The target is an HK97 gp10 family phage protein from Pseudomonadota, or possibly one domain of it. The binding site combines an exposed strand edge, neighboring helices rich in nonpolar side chains, and several loops.

Target sequence: MSWSRSLDGFADQVEKDLTQRQKEIAVYALQQIIFGSPVDSGTFKGNHRVTVNGVTGEYSLSMQDANGQRTLLEGMQVIGSISQPFGTVTIQNSLPYSEALESGSSQQAPAGVYTVAFNSTVQRFGR

The starting design is a 64-residue minibinder whose second strand pairs with that edge, while its first strand and its helix touch the surfaces on either side.

Starting binder: EEEEEEEEEDEPQIFIYIGPGYITIMTADSPEEAERRFRANRREFRRNRLRSRRAFRRAKRRLR

Predicted complex (target, then binder):
Amino acid sequence: MSWSRSLDGFADQVEKDLTQRQKEIAVYALQQIIFGSPVDSGTFKGNHRVTVNGVTGEYSLSMQDANGQRTLLEGMQVIGSISQPFGTVTIQNSLPYSEALESGSSQQAPAGVYTVAFNSTVQRFGR
Amino acid sequence: EEEEEEEEEDEPQIFIYIGPGYITIMTADSPEEAERRFRANRREFRRNRLRSRRAFRRAKRRLR
């Protein structure tokens, strides 16, 4: 009898585990970004975008998402569509003023929304 | 106290990168591949940011 049959499936299992873990990390980072966004800025919250294997420059000054729920659900839908382990997931905000906000222009997020989310994500998953 | 054999050099890993206003999470076979993909994303993000700023300035001029 062959011992190697269980080993034949190992590479596939590793790839499936990595895909699931990448999705988990991406969802966590997205949550940190949305819930770390200034409370009085529904436009900033509503303009976080999730992309796979690319980036976007899209934004809408009329987009409002005060509690961040729609933005979170839409981002999670994009993340949930990932079917291959070697994809690239990007979470971004393309508003013209997003760099100033990240540099501390808001007292509600003086260290930057993406910076805080990055540090929290690394602390949570960087074992 | 037996250690387990580790073959991490052959296993893909997950990398996380940050830039101004974005976070990138990727699975790659090596840190070198991850860095190349990050640099490509960074270049594209910069181009998109410049395009967005030009469009924003153009819109503000029409209000004058």

All structures and binding effects here are computed, and none is measured. Each design edits the best binder so far, called the parent sequence, and is compared with it.

## Leucine at 27

What does Thr27Leu do at the end of the binder's second strand? Its computed effect is neutral, and the parent sequence stays. Threonine hydrogen-bonds to the target's Gln22 and Pro85 backbone, whereas leucine rests against Leu18 and Phe86. The nonpolar contact may simply offset the lost bonds.

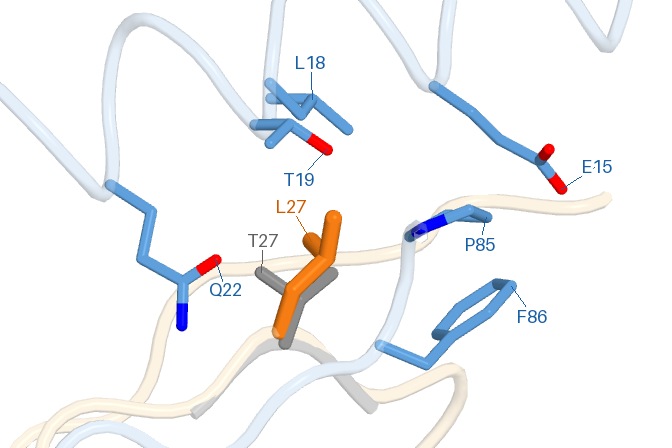
Thr27Leu near the target's Leu18, Gln22, Pro85 and Phe86, with the old side chain gray, the new one orange and target residues blue. Dashes in these pictures mark polar contacts in a single prediction; the text follows the consensus of the predictions, so the two can differ.

## Two tyrosines

How does the binder's helix take Arg37Tyr/Phe45Tyr? The pair is computed to make little difference and is dropped. Tyr37 leans on the target's Thr88 but lacks arginine's hydrogen bonds to it and to the Phe86 and Gly87 backbone. Tyr45 stays against Gln92 and bonds to Glu99, which loses its salt bridge with the binder's Arg53.

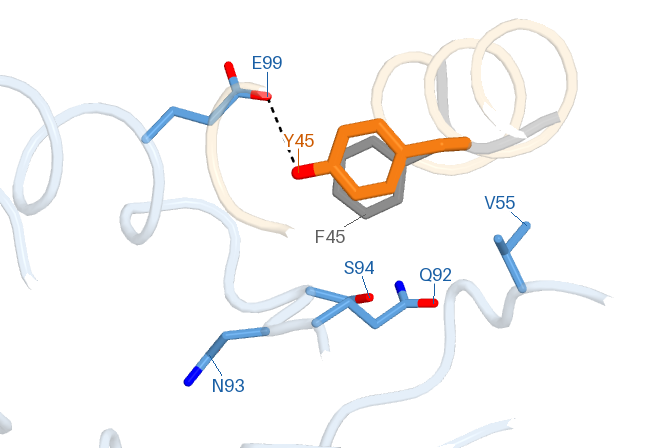
Phe45Tyr beside the target's Gln92 and Glu99.

## The turn and the strand

What about Gly21Asn/Ile25Leu, in the binder's turn and second strand? Predicted binding is about unchanged, so neither is kept. Asn21 adds hydrogen bonds to the target's Asn93 and Ser98. Leu25 still touches the target's Ile25 and Ala26 and pairs with Val89, but a backbone bond to Gln22 disappears.

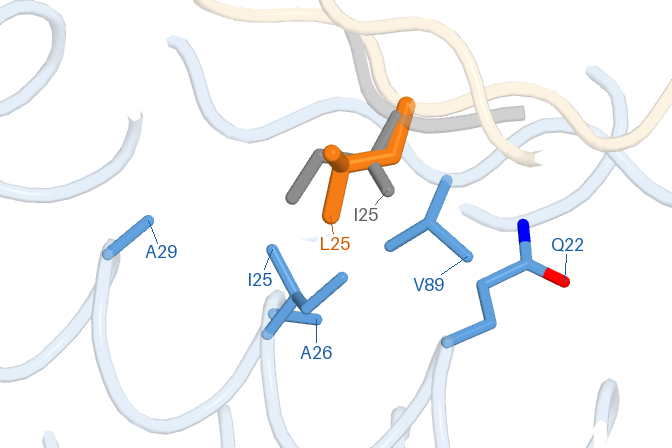
Ile25Leu with the target's Gln22, Ile25, Ala26 and Val89.

## Replacing two threonines

What happens with Thr24Val/Thr27Leu in the second strand? This is computed to be favorable and becomes the parent sequence. Val24 gives up a hydrogen bond to the target's Thr90 and only grazes the strand. Leu27 nestles among the target's Leu18, Pro85 and Phe86, and its backbone now pairs with Gly87.

Thr27Leu alone was neutral, so valine seems to matter, by itself or with leucine. Its preference for strands may help extend the pairing.

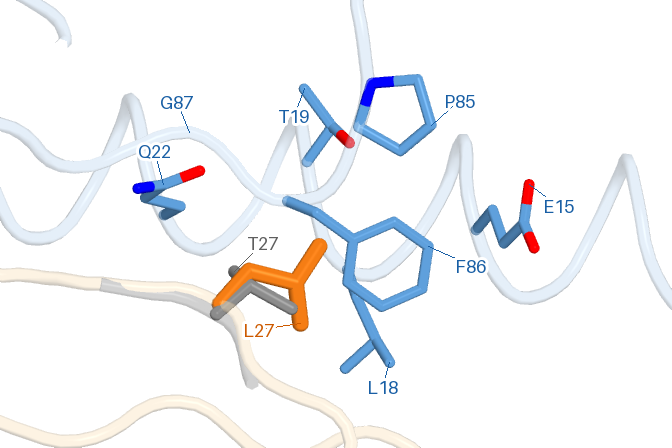
Thr27Leu among the target's Leu18, Pro85, Phe86 and Gly87.

## Proline in the tail

Does Glu8Pro matter in the binder's acidic tail? It is computed to be neutral and is left out. Neither residue holds a steady contact with the target. Elsewhere, the binder's Arg49 loses its hydrogen bond to the target's Ser98 without an evident net cost.

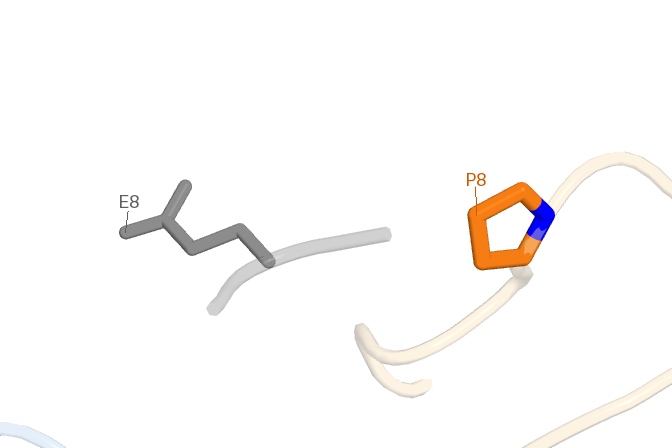
Glu8Pro, with the old binder laid onto the new pose and no target residue close enough to draw.

## Two phenylalanines

What comes of Phe15Leu/Phe56Tyr, in the first strand and the helix? The computed result matches the parent sequence, which stays. Position 15 has no lasting target contact either way, and Tyr56 lies against the target's Leu61 and Pro96 just as phenylalanine does.

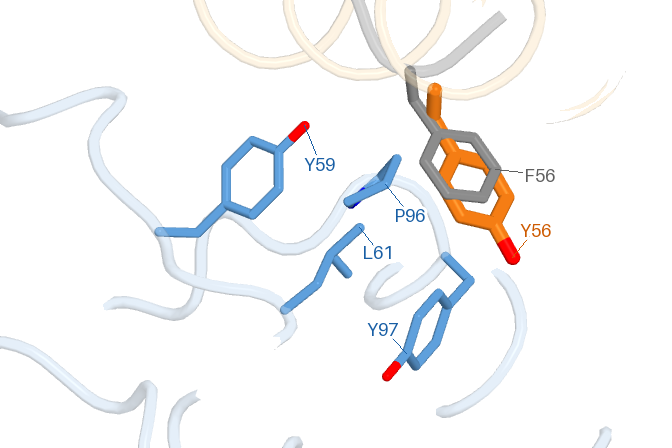
Phe56Tyr near the target's Leu61 and Pro96.

## Methionines on the helix

How does Phe45Met/Phe56Met compare? Swapping both rings for flexible chains is computed to be neutral, and the edits are set aside. Met45 keeps the target's Gln92 and reaches Val55, while Met56 keeps Pro96 but loses Leu61. Neither position appears to require an aromatic ring.

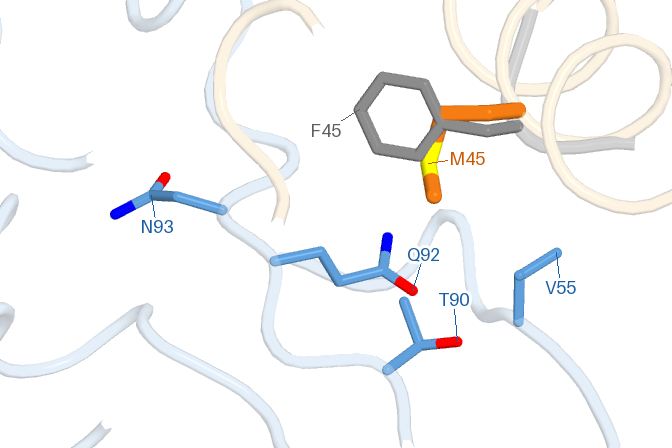
Phe45Met near the target's Val55 and Gln92.

## Tryptophan and proline

What does Phe15Trp/Ile23Pro do to the two strands? It is computed to be strongly unfavorable and is discarded. The binder shifts to a different pose, and Trp15 makes no steady contact. Ile23 pairs with the target's Ile91 backbone and fits against Tyr114, Ala117 and Phe118. Pro23 retains only Tyr114 of these and moves toward Asn93 and Ser98.

Proline lacks the amide hydrogen used in strand pairing, making it the likelier culprit, though it is not tested alone.

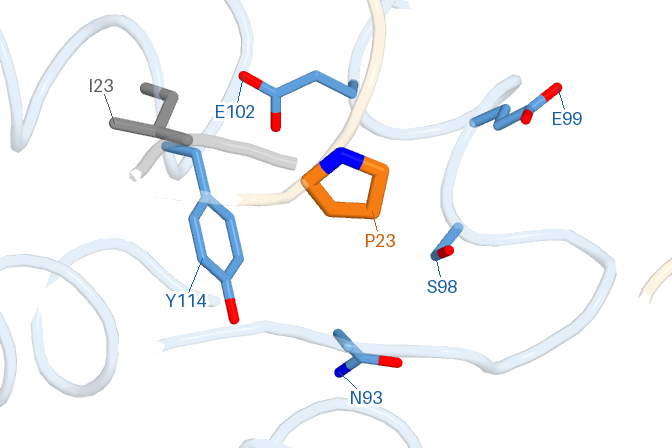
Ile23Pro near the target's Asn93, Ser98 and Tyr114, with the old binder laid onto the new pose.

## From turn to helix

How does Pro20Phe/Ile23Met/Leu27Glu/Arg37Tyr fare? The combination is computed to be unfavorable, and the parent sequence stands. Phe20 adds contact with the target's Glu102, and Met23 trades Tyr114 for Ala29. Glu27 gains hydrogen bonds to the target's backbone but puts a charge beside Leu18 and Phe86, which may be costly. Tyr37 loses steady contact, and the binder's Asn41 stops bonding to the target's Thr90. Several of these changes could contribute.

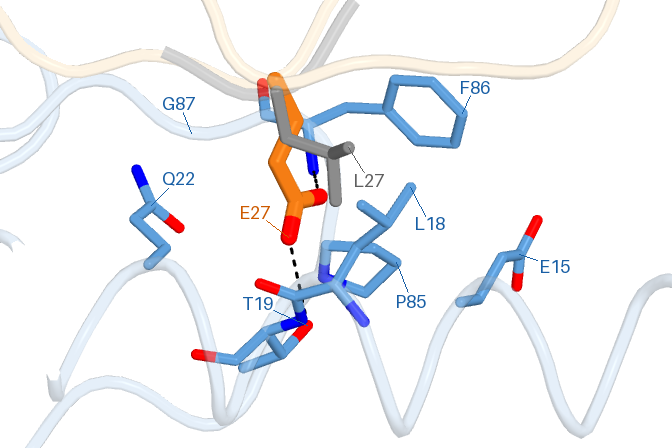
Leu27Glu among the target's Leu18, Thr19, Pro85 and Phe86.

## Glutamine at 18

What does Ile18Gln do in the first strand? It is computed to leave binding about level and is not adopted here. Isoleucine presses on the target's Thr115 and Phe118. Glutamine keeps the Phe118 contact and hydrogen-bonds to Thr115, apparently an even exchange.

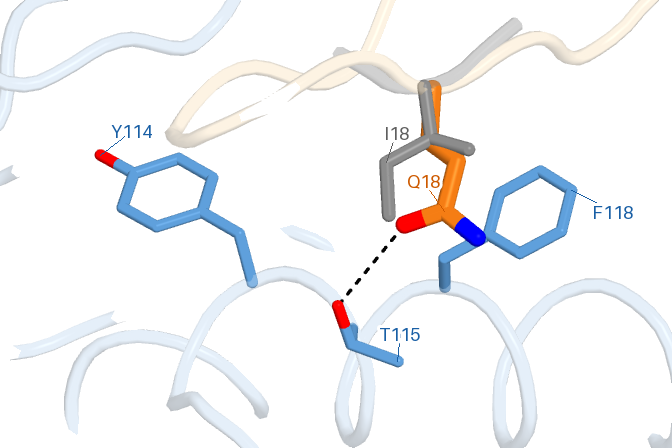
Ile18Gln beside the target's Thr115 and Phe118.

## Along the helix

Does Asn48Gln/Phe56Ile change anything? The computed effect is neutral, so the parent sequence continues. Gln48 shifts from the target's Gly57 to Val55 and Thr56, and Ile56 leaves Leu61 and Pro96 for Tyr59. This loop surface seems to accept several arrangements.

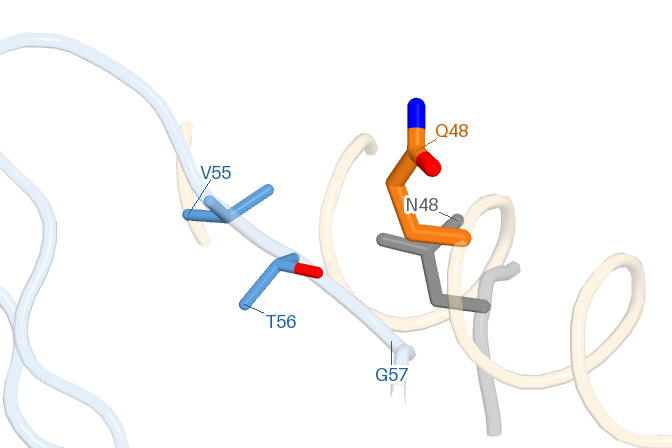
Asn48Gln near the target's Val55, Thr56 and Gly57.

## Around the strand's end

What follows from Phe15Tyr/Leu27Lys/Ala28Ser/Arg37Leu? This design is computed to be unfavorable and goes no further. Tyr15 and Ser28, like their predecessors, have little or no target contact. Lys27 adds hydrogen bonds to the target's Thr19, Gln22 and Gln84 backbone, while Leu37 loses arginine's hold on the target. A charge in the nonpolar patch at 27, the disengagement at 37, or both could explain the decline.

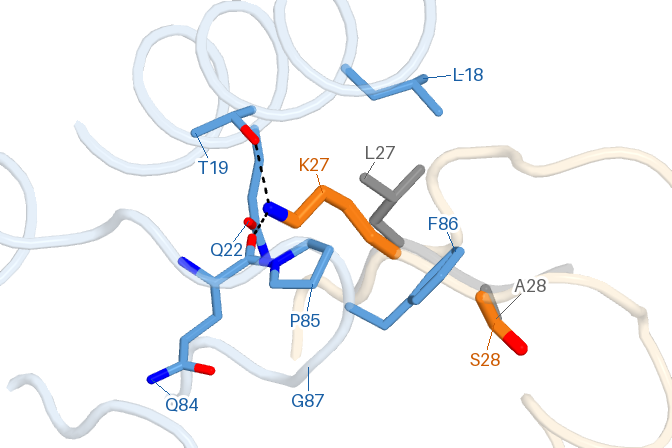
Leu27Lys/Ala28Ser near the target's Leu18, Thr19, Gln22, Gln84 and Phe86.

## Threonine and histidine

How do the strands respond to Tyr17Thr/Ile23His? The pair is computed to be highly unfavorable and is rejected. Position 17 only brushes the target's Phe118, before and after. His23 keeps isoleucine's partners, reaches the target's Ile33, and bonds to the Tyr114 and Phe118 backbone.

These extra contacts do not explain the drop. Burying a polar ring in a nonpolar pocket may be expensive, and losing Tyr17 could also affect the binder's fold.

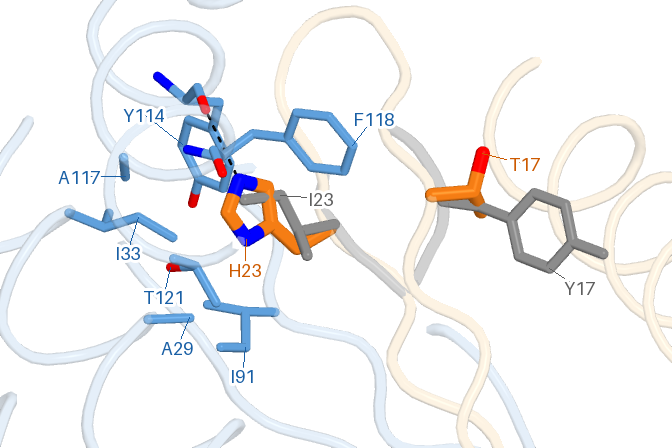
Tyr17Thr/Ile23His with the target's Ile33, Tyr114, Ala117 and Phe118.

## Smaller side chains

What is the effect of Tyr17Phe/Ile23Ala/Arg37Leu/Asn41Ala? Together they are computed to be unfavorable, and none is kept. Phe17 makes no steady contact. Ala23 preserves pairing with the target's Ile91 but no longer reaches Ala117 or Phe118. Leu37 and Ala41 give up the helix's hydrogen bonds to the target's Phe86–Thr90 stretch. An underfilled pocket and a looser helix are both plausible causes.

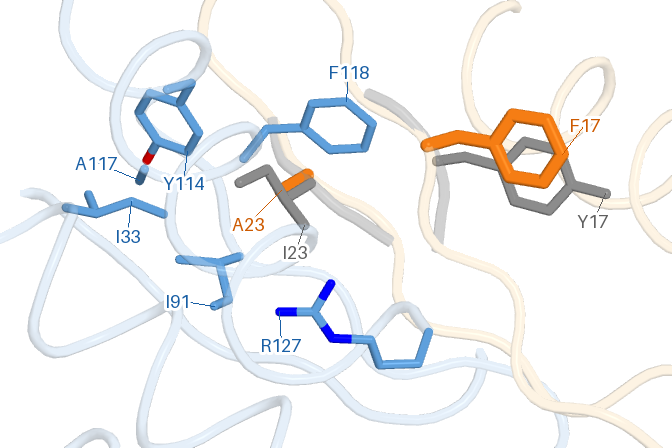
Tyr17Phe/Ile23Ala near the target's Tyr114, Ala117 and Phe118.

## Asparagine at 52

What does Ser52Asn do on the binder's helix? This single edit is computed to be favorable and enters the parent sequence. Serine only rests against the target's Tyr59. Asparagine keeps that contact and hydrogen-bonds to the backbones of Gly57 and Ser94. Its longer amide side chain bridges two target loops, which probably accounts for the gain.

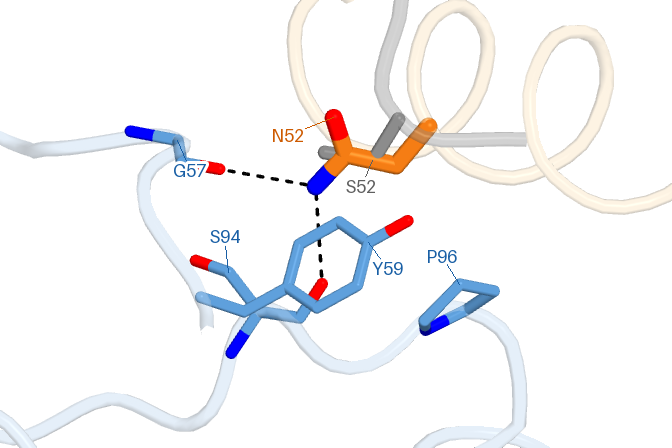
Ser52Asn among the target's Gly57, Tyr59 and Ser94.

## Tail, strand, turn and helix

How does Glu4Ala/Ile18Gln/Gly21Thr/Phe56Tyr work out? The set is computed to be favorable, and all four edits are carried forward. Ala4 stays clear of the target. Gln18 hydrogen-bonds to the target's Thr115, and Tyr56 extends its contacts to Tyr97. Thr21 keeps glycine's backbone pairing with the target's Asn93, adds a further bond there, and touches Ser98 and Glu99.

Gln18 and Tyr56 appeared earlier in neutral designs, which makes Thr21 an appealing explanation, but nothing isolates it.

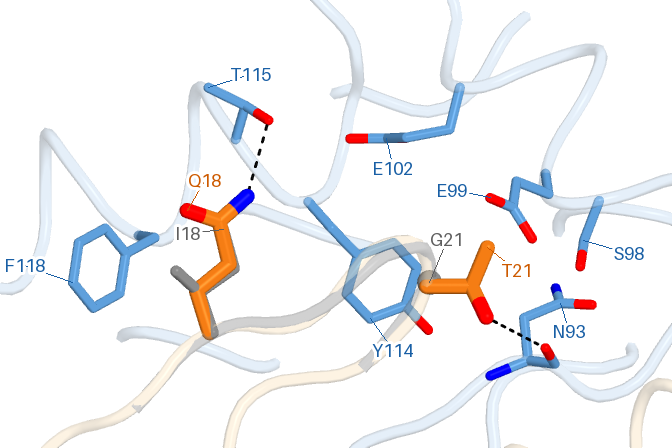
Ile18Gln/Gly21Thr near the target's Asn93, Ser98, Glu99, Thr115 and Phe118.

## Lysine and valine

What about Pro12Lys/Asn48Val, just before the first strand and on the helix? They are computed to be unfavorable, leaving the parent sequence in place. Pro12 sits against the target's Leu18 and Phe86, whereas lysine only skims Leu18. The binder's Asp29 also loses Phe86. Val48 retains the contact with the target's Gly57, so uncovering the nonpolar patch looks the likelier cause, although valine also suits helices poorly.

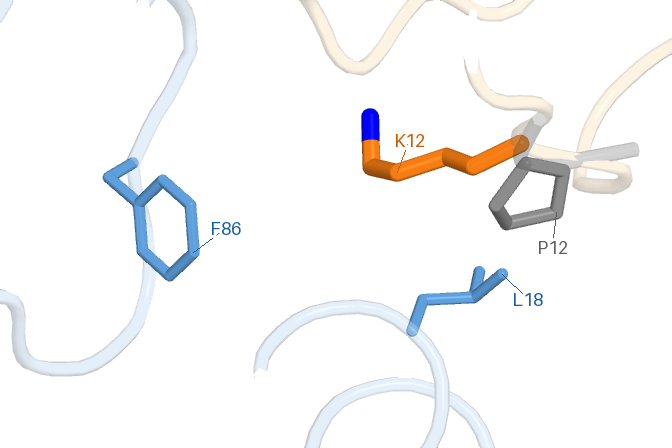
Pro12Lys beside the target's Leu18 and Phe86.

## Valine and phenylalanine

How does Met26Val/Arg37Phe compare, in the second strand and helix? It is computed to be neutral and is not retained. Val26 touches the target's Thr88 as methionine does. Phe37 lies against Gly87 and Thr88, so surface contact may stand in for arginine's hydrogen bonds.

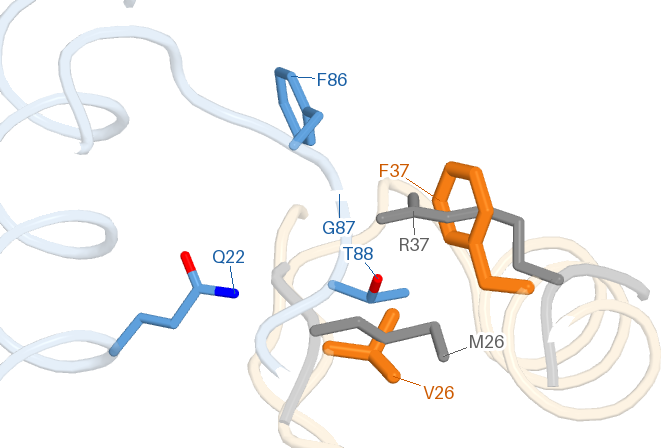
Met26Val/Arg37Phe near the target's Phe86, Gly87 and Thr88.

## What the target wants

The best design carries Glu4Ala/Ile18Gln/Gly21Thr/Thr24Val/Thr27Leu/Ser52Asn/Phe56Tyr. It is computed to be far more favorable than the start, with a confidently predicted interface.

Final binder: EEEAEEEEEDEPQIFIYQGPTYIVIMLADSPEEAERRFRANRREFRRNRLRNRRAYRRAKRRLR

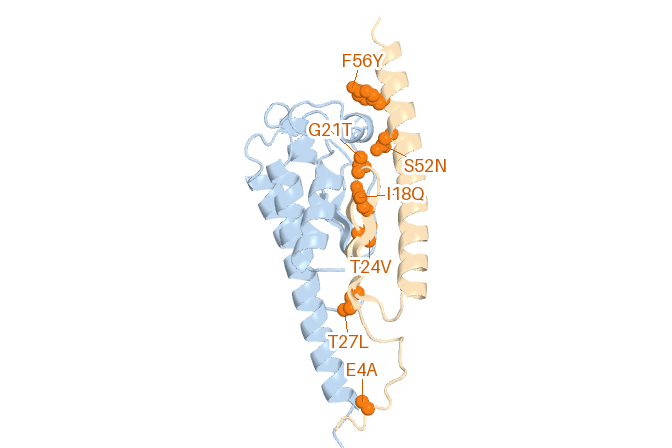
The final complex, with the target pale blue, the binder pale orange and side chains that differ from the start as orange spheres.

The predictions favor continuous backbone pairing, from binder positions 21, 23, 25 and 27 to the target's Asn93, Ile91, Val89 and Gly87. They favor nonpolar side chains along it: Ile23 against the target's Tyr114, Ala117 and Phe118, isoleucine or leucine at 25, and Val24 together with Leu27, which joins Pro12 over the target's Leu18 and Phe86. Every design replacing Ile23 or putting a charge at 12 or 27 fares worse, though always alongside other edits.

Polar groups are favored where they reach the target's backbone from the turn or helix, most clearly Asn52 and possibly Thr21. Position 37 seems best kept in touch with the target's Thr88, through arginine or a ring, while 18, 45 and 56 are more forgiving. The predictions argue against proline within the paired strand, and against adding hydrogen bonds by placing polar side chains in the nonpolar patches.